# A nanobody on the helical face of a DUF222 domain-containing protein

The surface this nanobody covers is formed mainly by two helices of its target, a DUF222 domain-containing protein from the Bacteroidota/Chlorobiota group. Hydrophobic side chains lie there among charged and polar ones.

Target sequence: MNSLATAVARAETELSDAAAAMSIGNMGRARVSARRGVGAFLQTVAAALPTDPGPHAMANLRWVQLHPELPDEIRAAAARLLGGPRNIARGEQASDNPINDARMVIEYFQQTLPDCSTQC

Starting nanobody: QVQLVESGGGSVQAGGSLRLSCAASGNTSSIGQYGWFRQAPGKEREGVAALITSDGSTYYADSVKGRFTVSLDNAKNTVYLQMNSLKPEDTALYYCAARLLVLKGLALKPDAYKYWGQGTQVTVSA

Predicted complex (target, then binder):
């Protein structure tokens, strides 16, 4: 599936930007870039998903967070990337490792999407 | 950023062994996949071995299978290439490479990797 390899490549570019931001201590930019990585992946593989994940990274992450069939740890990784009101209201911090949170989401779909006969 | 520094290269006689090291620094907890590559004079850079950090899966080029072993020490953020039964054909500049996301089908393809070391020379004399 060329679509999956393309999705991983697009996400790698965004996560590399997140890593550069983290290396200079810019956690805000790191989180933005990590969200874009998940978005680039999900939008590229959207046709293989059970429903439309939406047109941009924040919508894509909300789709993951609220999708009831996904494992709790994957939904939690999406929630940490969003930094949503529930996390803030409970005194939780925005993601401290946004690249790893993005990797959790992306790699789950790499392993579980139908027709992953390509070299996942 | 991720920085990679290779060491352990040198000269050995055919049949000998060397162990290469690649020390990773920076965002090392985010690395999903390491690779070892080599480039002999006048030849294209080619994949030698690769390792997936999450499950320890390894991949080898046919030309080195059974002779080379890749491994990872997570505590030291160091990936190793143990090279046994060395042949003159193994003479090359050896590179460590990394990427953040796993891409198993292209594990031995140089174009799949984002971060690269400067290389360490291995010379095997007859």
């Amino acid at each position: 599936m060329n679509s999956l390899a393309t999705a991983v490549a697009r996400a790698e570019t965004e996560l590399s930007d997140a890593a550069a931001a983290m290396s200079i201590g810019n956690m805000g930019r790191a989180r933005v870039s990590a969200r874009r990585g998940v978005g680039a992946f999900l939008q590229t593989v959207a046709a293989a998903l059970p429903t439309d994940p939406g047109p941009h990274a924040m919508a894509n992450l909300r789709w993951v967070q609220l999708h009831p069939e996904l494992p709790d740890e994957i939904r939690a990784a999406a929630a940490r990337l969003l930094g949503g009101p529930r996390n803030i209201a409970r005194g939780e911090q925005a993601s401290d490792n946004p690249i790893n949170d993005a990797r959790m989401v992306i790699e789950y779909f790499q392993q579980t999407l139908p027709d992953c006969s390509t070299q996942c | 950023q991720v920085q990679l520094v290779e060491s352990g290269g040198g000269s050995v006689q055919a049949g000998g062994s060397l162990r290469l090291s690649c020390a990773a620094s920076g965002n090392t907890s985010s690395i999903g996949q390491y690779g070892w590559f080599r480039q002999a004079p006048g030849k294209e850079r080619e994949g030698v071995a690769a390792l997936i950090t999450s499950d320890g899966s390894t991949y080898y080029a046919d030309s080195v299978k059974g002779r080379f072993t890749v491994s990872l020490d997570n505590a030291k953020n160091t990936v190793y290439l143990q090279m046994n039964s060395l042949k003159p054909e193994d003479t090359a500049l050896y590179y460590c490479a990394a990427r953040l996301l796993v891409l198993k089908g292209l594990a031995l393809k140089p174009d799949a990797y984002k971060y690269w070391g400067q290389g360490t020379q291995v010379t095997v004399s007859a």

Numbering is sequential along each chain, with no antibody scheme. At the start, the binder's CDR3 loop lies against target Val8, Glu12, Leu15 and their neighbours, while CDR1 reaches target Ala19, Ile99 and Arg103. Every structure and binding outcome here is a computational prediction, and none comes from an assay.

Each candidate carries mutations of the template, the best binder so far, and is compared with it.

## The start of CDR3 and the neighbouring CDR1

What happens to binding with lysine in place of Arg99 and serine in place of Gly105, both in CDR3?

Result: It likely goes up, and this candidate becomes the template. Lysine, like arginine, lies against target Glu12 and forms a salt bridge with it. Position 105 has no lasting target contact before or after. The contacts do not explain the gain, and neither mutation can be credited alone.

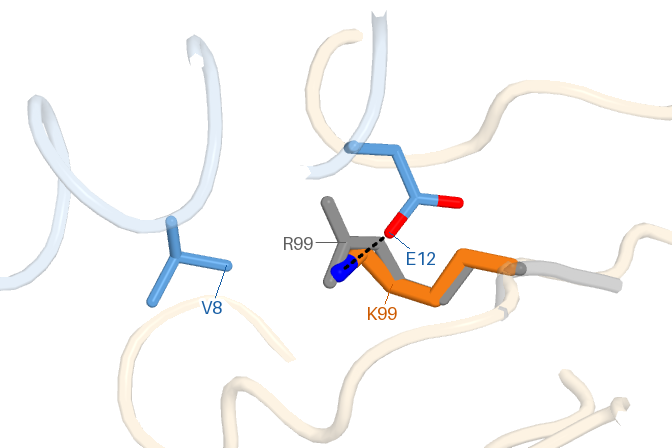
Lysine (orange) in place of Arg99 (gray), with target Val8 and Glu12 (blue). In every panel, a dashed line is a polar contact in that particular model; the text follows the consensus of the predictions, so the two can differ.

What is the binding consequence of lysine in place of Gly32, in CDR1?

Result: Predicted binding is greatly reduced. Gly32 only grazes target Arg103, and with lysine the binder has no reliable placement. A long, positive side chain may crowd or repel that arginine, or the loop may need glycine's flexibility.

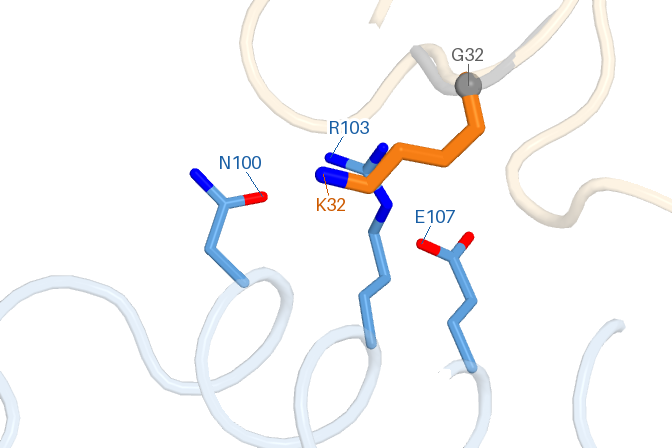
Lysine in place of Gly32, overlaid on the template's pose, with target Asn100, Arg103 and Glu107.

Is a candidate with arginine in place of Ser29, in CDR1, and valine in place of Leu101, in CDR3, expected to keep, gain or lose binding?

Result: It is likely to lose a great deal. In the template, Ser29 has a backbone hydrogen bond with target Arg103, and Leu101 nestles among target Val8, Ala11, Glu12, Leu15, Arg103 and Ile106. The candidate yields no convincing complex. Valine may be too short for that hollow, and the new arginine may repel the target's.

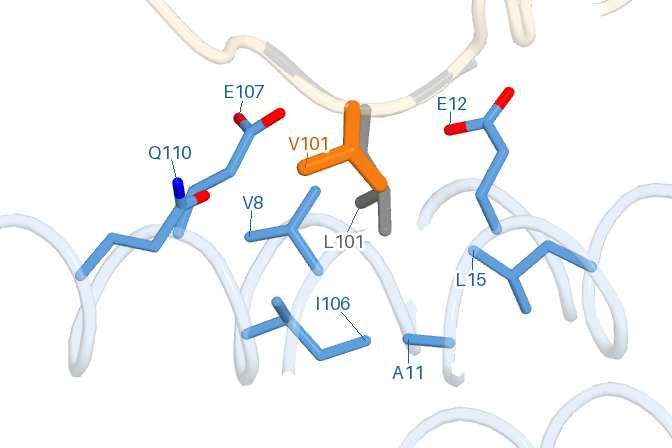
Valine in place of Leu101, overlaid on the template's pose, with target Val8, Ala11, Leu15 and Ile106.

Would alanine in place of Leu100, together with valine in place of Leu101, be expected to raise or lower binding?

Result: Lower it sharply, most likely. Leu100 rests on target Glu12 and Leu15 and has backbone hydrogen bonds with Glu12 and Arg103. With both leucines shortened, the binder's position becomes uncertain. Lost hydrophobic packing is a plausible cause, though the share of each mutation is unknown.

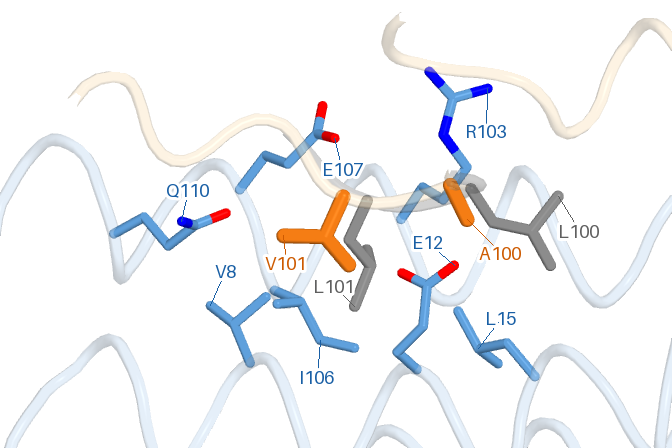
Alanine in place of Leu100 and valine in place of Leu101, overlaid on the template's pose, with target Val8, Glu12, Leu15 and Arg103.

Is threonine in place of Lys99 bad news for binding?

Result: Yes, the prediction is very bad news. Lys99 pairs with target Glu12, and the threonine candidate cannot be placed with confidence. Short and uncharged, threonine presumably supplies neither the reach nor the attraction of lysine.

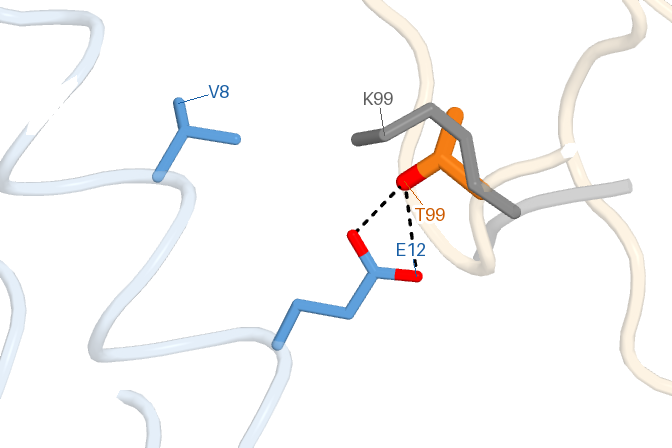
Threonine in place of Lys99, with target Val8 and Glu12.

## The rim and the centre of the patch

Is the predicted effect on affinity positive, negative or null with methionine in place of Gly32 and arginine in place of Tyr115, at the end of CDR3?

Result: Strongly negative, as computed. The template's Tyr115 hydrogen-bonds to target Ser16, while Gly32 sits at the fringe of target Arg103. No dependable pose emerges, so added bulk in CDR1, loss of the tyrosine or both could be responsible.

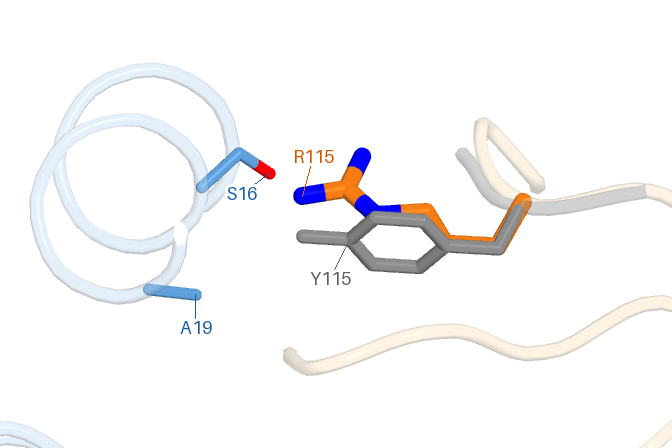
Arginine in place of Tyr115, overlaid on the template's pose, with target Ser16 and Ala19.

What happens to binding with aspartate in place of Tyr115?

Result: It likely goes down a long way. The hydrogen bond to target Ser16 disappears, aspartate finds no stable partner on the target, and the binder's adjacent Lys114 stops resting on Ser16. The tyrosine may help hold this whole stretch against the helix.

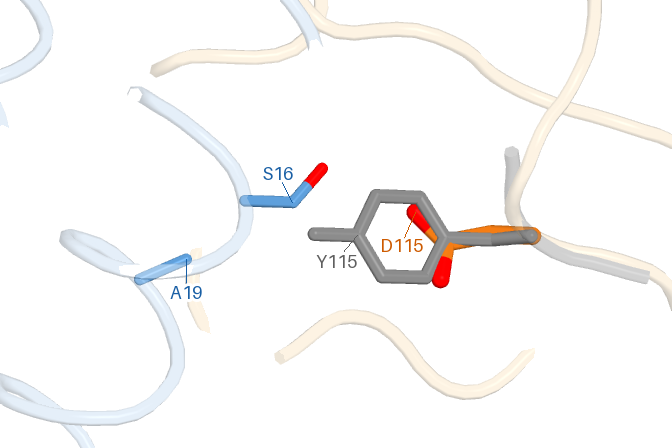
Aspartate in place of Tyr115, with target Ser16 and Ala19.

What follows for binding from histidine in place of Ser30, in CDR1, and tyrosine in place of Leu103, in CDR3?

Result: Much reduced binding is predicted. Histidine keeps serine's contacts with target Ile99 and Arg103 but loses the hydrogen bond to Asn100. Tyrosine covers target Ala5 and Val8 as leucine does, and also reaches Leu4 and hydrogen-bonds to target Asp115. Yet the binder shifts, and its Asn27 leaves target Ala19. New local contacts need not mean a better overall fit.

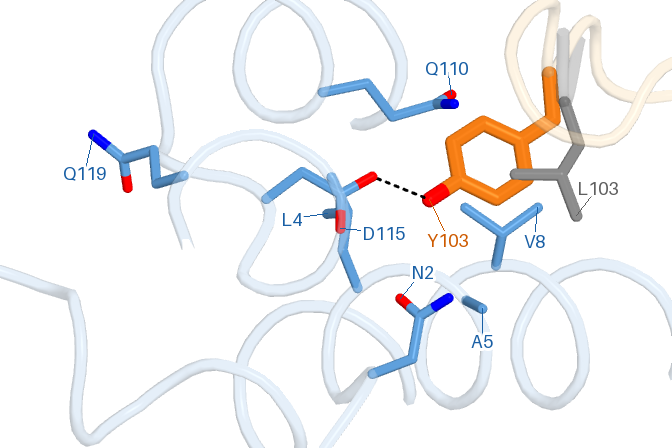
Tyrosine in place of Leu103, with target Leu4, Ala5, Val8 and Asp115.

Should we expect binding to be kept, gained or lost with leucine in place of Ile31, in CDR1, and valine in place of Leu100?

Result: A large loss is likely. Position 31 only brushes target Arg103 either way. Valine still meets target Glu12 and Leu15, but the backbone hydrogen bond with Arg103 goes, and binder Gln1 and Asn27 both lose target Ala19. Valine's branching close to the backbone may disturb the loop, although the CDR1 mutation could contribute.

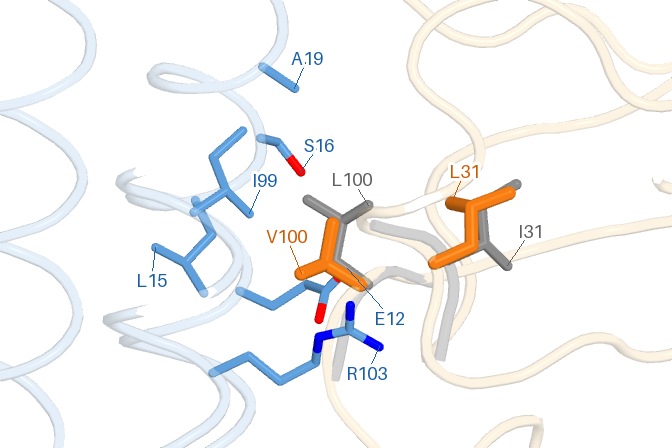
Leucine in place of Ile31 and valine in place of Leu100, with target Glu12, Leu15, Ala19 and Arg103.

Relative to the template, would proline in place of Tyr115 be expected to raise or lower binding?

Result: Most likely lower it, and by a lot. As with aspartate, both this position and binder Lys114 let go of target Ser16. Binder Gln1 and Asn27 also come away from target Ala19. Proline cannot replace tyrosine's hydroxyl, and its constrained backbone may spread the disturbance.

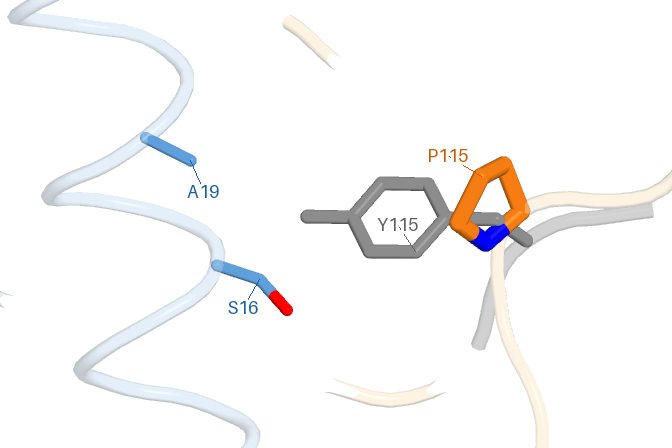
Proline in place of Tyr115, with target Ser16 and Ala19.

## Polar contacts along the helices

Is it bad news to have alanine in place of both Ser30 and Lys99?

Result: Yes, modelled binding is far weaker. Position 30 loses target Ile99 and Asn100, keeping its backbone bond with Arg103, and position 99 loses the salt bridge to target Glu12. The binder moves: its Lys104 meets target Gln111 and its Leu106 meets target Leu4 and Val8, while its Leu101 leaves Val8 and the contacts with target Ala19 vanish. The replaced polar side chains may help fix the binder's alignment.

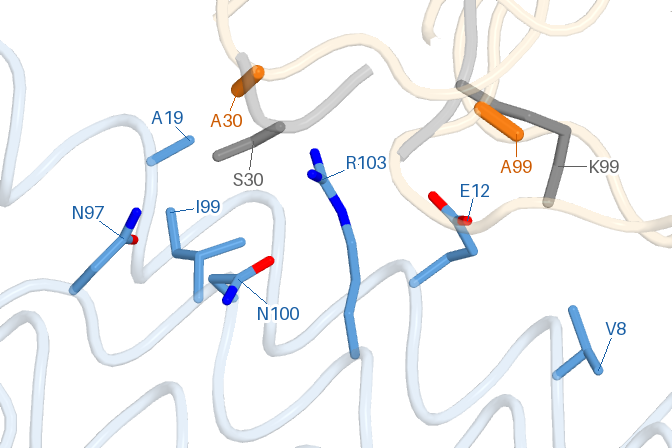
Alanine in place of Ser30 and of Lys99, with target Glu12, Ile99, Asn100 and Arg103.

Are aspartate in place of Ser29 and glutamine in place of Val102, in CDR3, expected to have a positive, negative or null effect on affinity?

Result: The predicted effect is positive, and both mutations join the template. Glutamine retains the backbone hydrogen bond with target Gln110 and adds packing against Glu107. Aspartate gives up serine's backbone bond with target Arg103, only skimming Asn97, Asn100 and Arg103. Glutamine's longer reach may help, as may aspartate's charge near an arginine, but neither is tested alone.

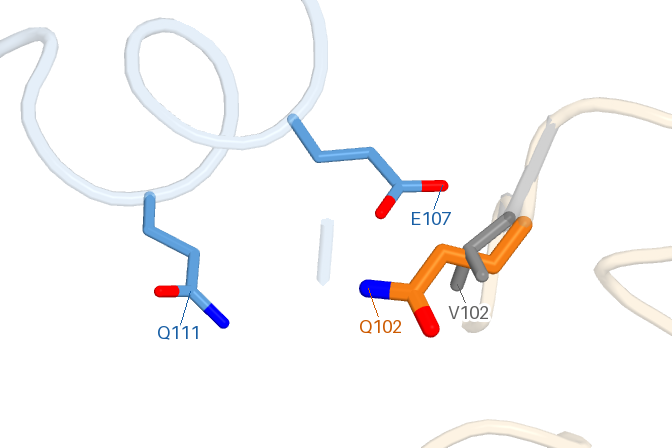
Glutamine in place of Val102, with target Glu107 and Gln111.

What happens to binding with arginine in place of Gln102?

Result: It likely drops steeply. Glutamine lies against target Glu107, so arginine might seem to offer a salt bridge, yet no trustworthy complex is found. Since valine and glutamine both fit here, arginine's size or its charge near target Arg103 may be the obstacle.

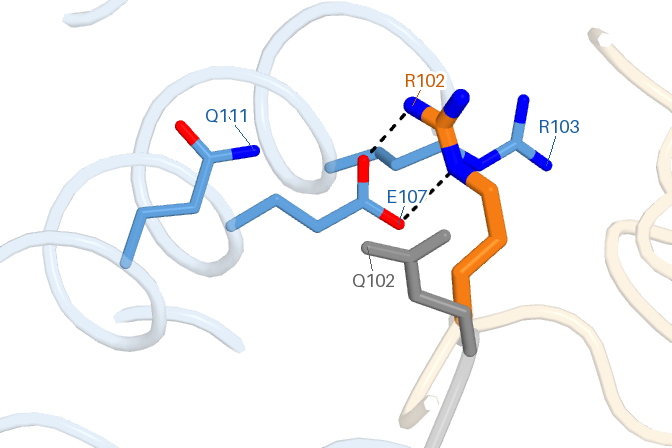
Arginine in place of Gln102, with target Arg103, Glu107 and Gln111.

How would you sum up the consequence of arginine in place of both Ser30 and Tyr115?

Result: Expected binding is severely reduced. In this template Ser30 touches target Ile99 and hydrogen-bonds to Asn100, while Tyr115 only skirts target Ser16 and Ala19. The candidate has no well-defined position on the target. Arginine may overfill serine's space, though the mutation at 115 could also matter.

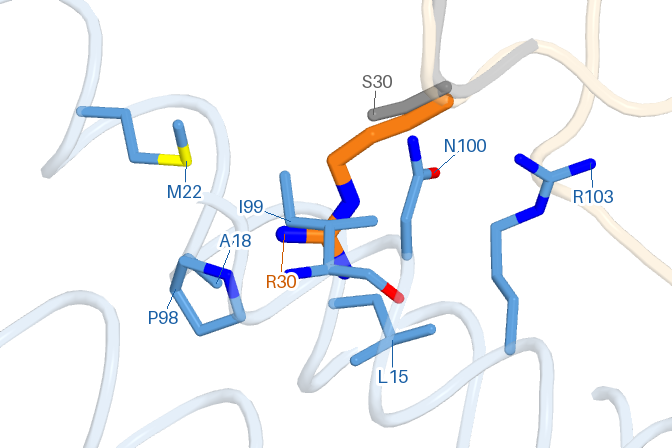
Arginine in place of Ser30, overlaid on the template's pose, with target Ile99, Asn100 and Arg103.

## CDR3 over target Glu12 and Leu15

Is the binder expected to keep, gain or lose binding with glutamine in place of Leu100 and asparagine in place of Leu103?

Result: It is likely to lose heavily. The template's Leu100 covers target Glu12 and Leu15, and its Leu103 covers target Ala5 and Val8. With amides at both positions, no credible pose appears. Polar groups are costly to bury without hydrogen-bond partners, which probably makes them a poor match for this largely hydrophobic strip.

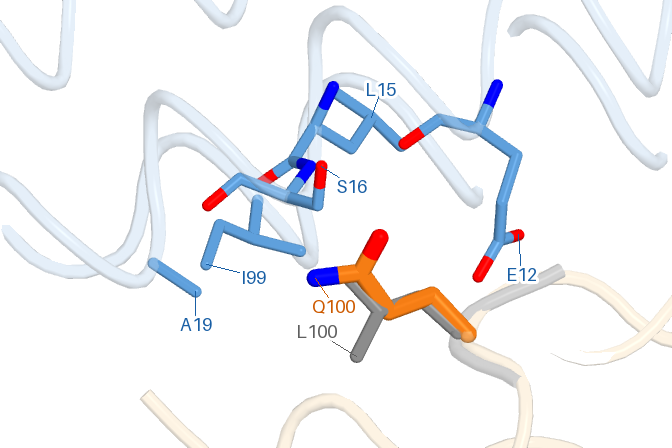
Glutamine in place of Leu100, overlaid on the template's pose, with target Glu12, Leu15, Ala19 and Ile99.

Are arginine in place of Tyr59, in CDR2, and glutamate in place of Leu100 predicted to raise or lower binding?

Result: Lower it greatly, in all likelihood. The binder can no longer be positioned reliably. Glutamate is the natural suspect, bringing negative charge to where leucine meets target Glu12 and Leu15. Tyr59 has no persistent target contact, but replacing it could act indirectly.

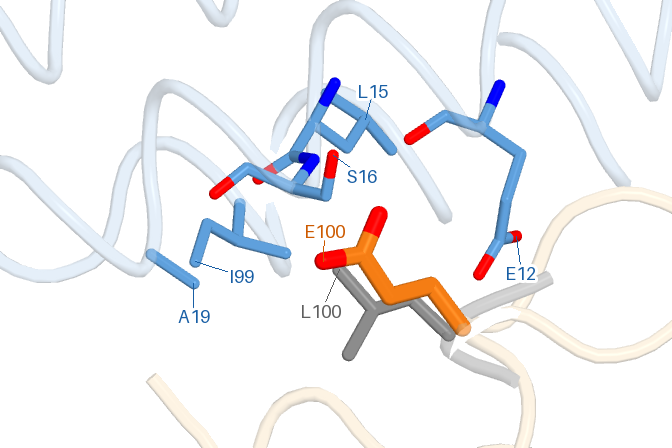
Glutamate in place of Leu100, overlaid on the template's pose, with target Glu12, Leu15, Ala19 and Ile99.

Is aspartate in place of Lys99 bad news for the binder?

Result: Yes, predicted binding falls drastically. Lysine's salt bridge to target Glu12 is no longer possible, and the arrangement of the complex is uncertain. Like charges probably repel, but the threonine candidate suggests that losing the long, positive side chain is already costly.

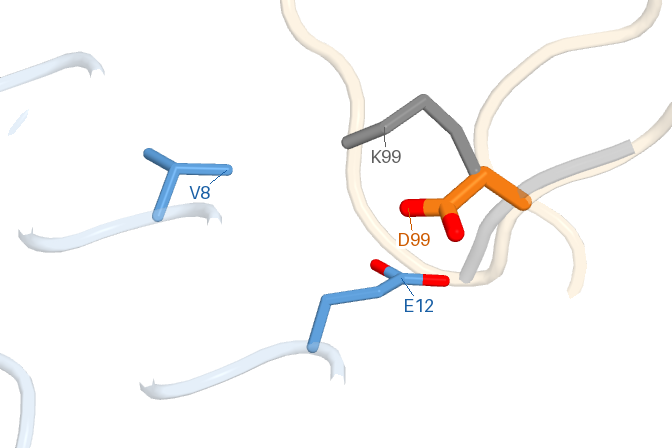
Aspartate in place of Lys99, overlaid on the template's pose, with target Val8 and Glu12.

Is the expected effect on affinity of phenylalanine in place of Leu100 positive, negative or null?

Result: Positive, as modelled, and this candidate becomes the template. Phenylalanine preserves leucine's contacts with target Glu12, Leu15 and Arg103 and extends to Ala19 and Ile99. Binder Asn27 now also touches target Ile99, and binder Gln102 gains a backbone hydrogen bond with target Glu107. The ring appears to fill hydrophobic space between the helices that leucine leaves open.

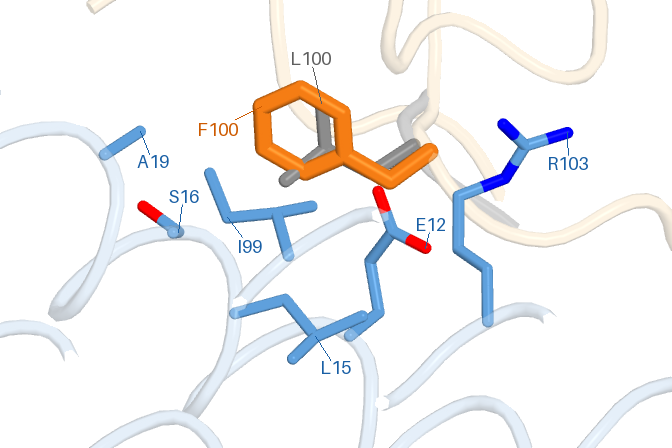
Phenylalanine in place of Leu100, with target Glu12, Leu15, Ala19, Ile99 and Arg103.

## The whole interface

The best design overall is this phenylalanine candidate, carrying Asp29, Lys99, Phe100, Gln102 and Ser105. It is predicted to bind far better than the starting nanobody, and its interface is modelled with confidence.

Final sequence: QVQLVESGGGSVQAGGSLRLSCAASGNTDSIGQYGWFRQAPGKEREGVAALITSDGSTYYADSVKGRFTVSLDNAKNTVYLQMNSLKPEDTALYYCAAKFLQLKSLALKPDAYKYWGQGTQVTVSA

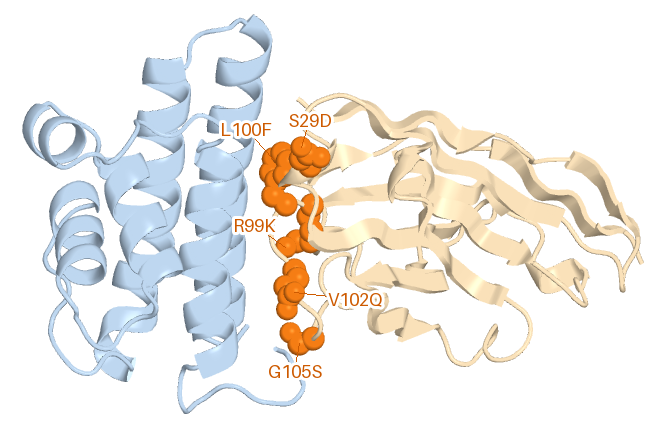
The final complex, with the target pale blue, the binder pale orange and the side chains that differ from the start as orange spheres.

What, then, does this target want from a binder? The predictions favor a hydrophobic CDR3 core: phenylalanine at 100 spanning target Leu15, Ala19 and Ile99, leucine at 101 between the helices, and leucine at 103 over target Ala5 and Val8. Beside that core they favor a long, positive side chain at 99 for target Glu12 and an uncharged one at 102, such as glutamine against target Glu107. At the rim, they favor keeping the binder's small Ser30 and Gly32, along with Tyr115, which may support binder Lys114 against target Ser16. The separate value of Asp29 and Ser105 remains unknown.

The clearest things to avoid, each predicted to be harmful alone, are threonine or aspartate at binder position 99, arginine at 102, lysine at 32, and aspartate or proline at 115. With less certainty, the paired mutations also argue against replacing Ser30 and against making the CDR3 core smaller or more polar.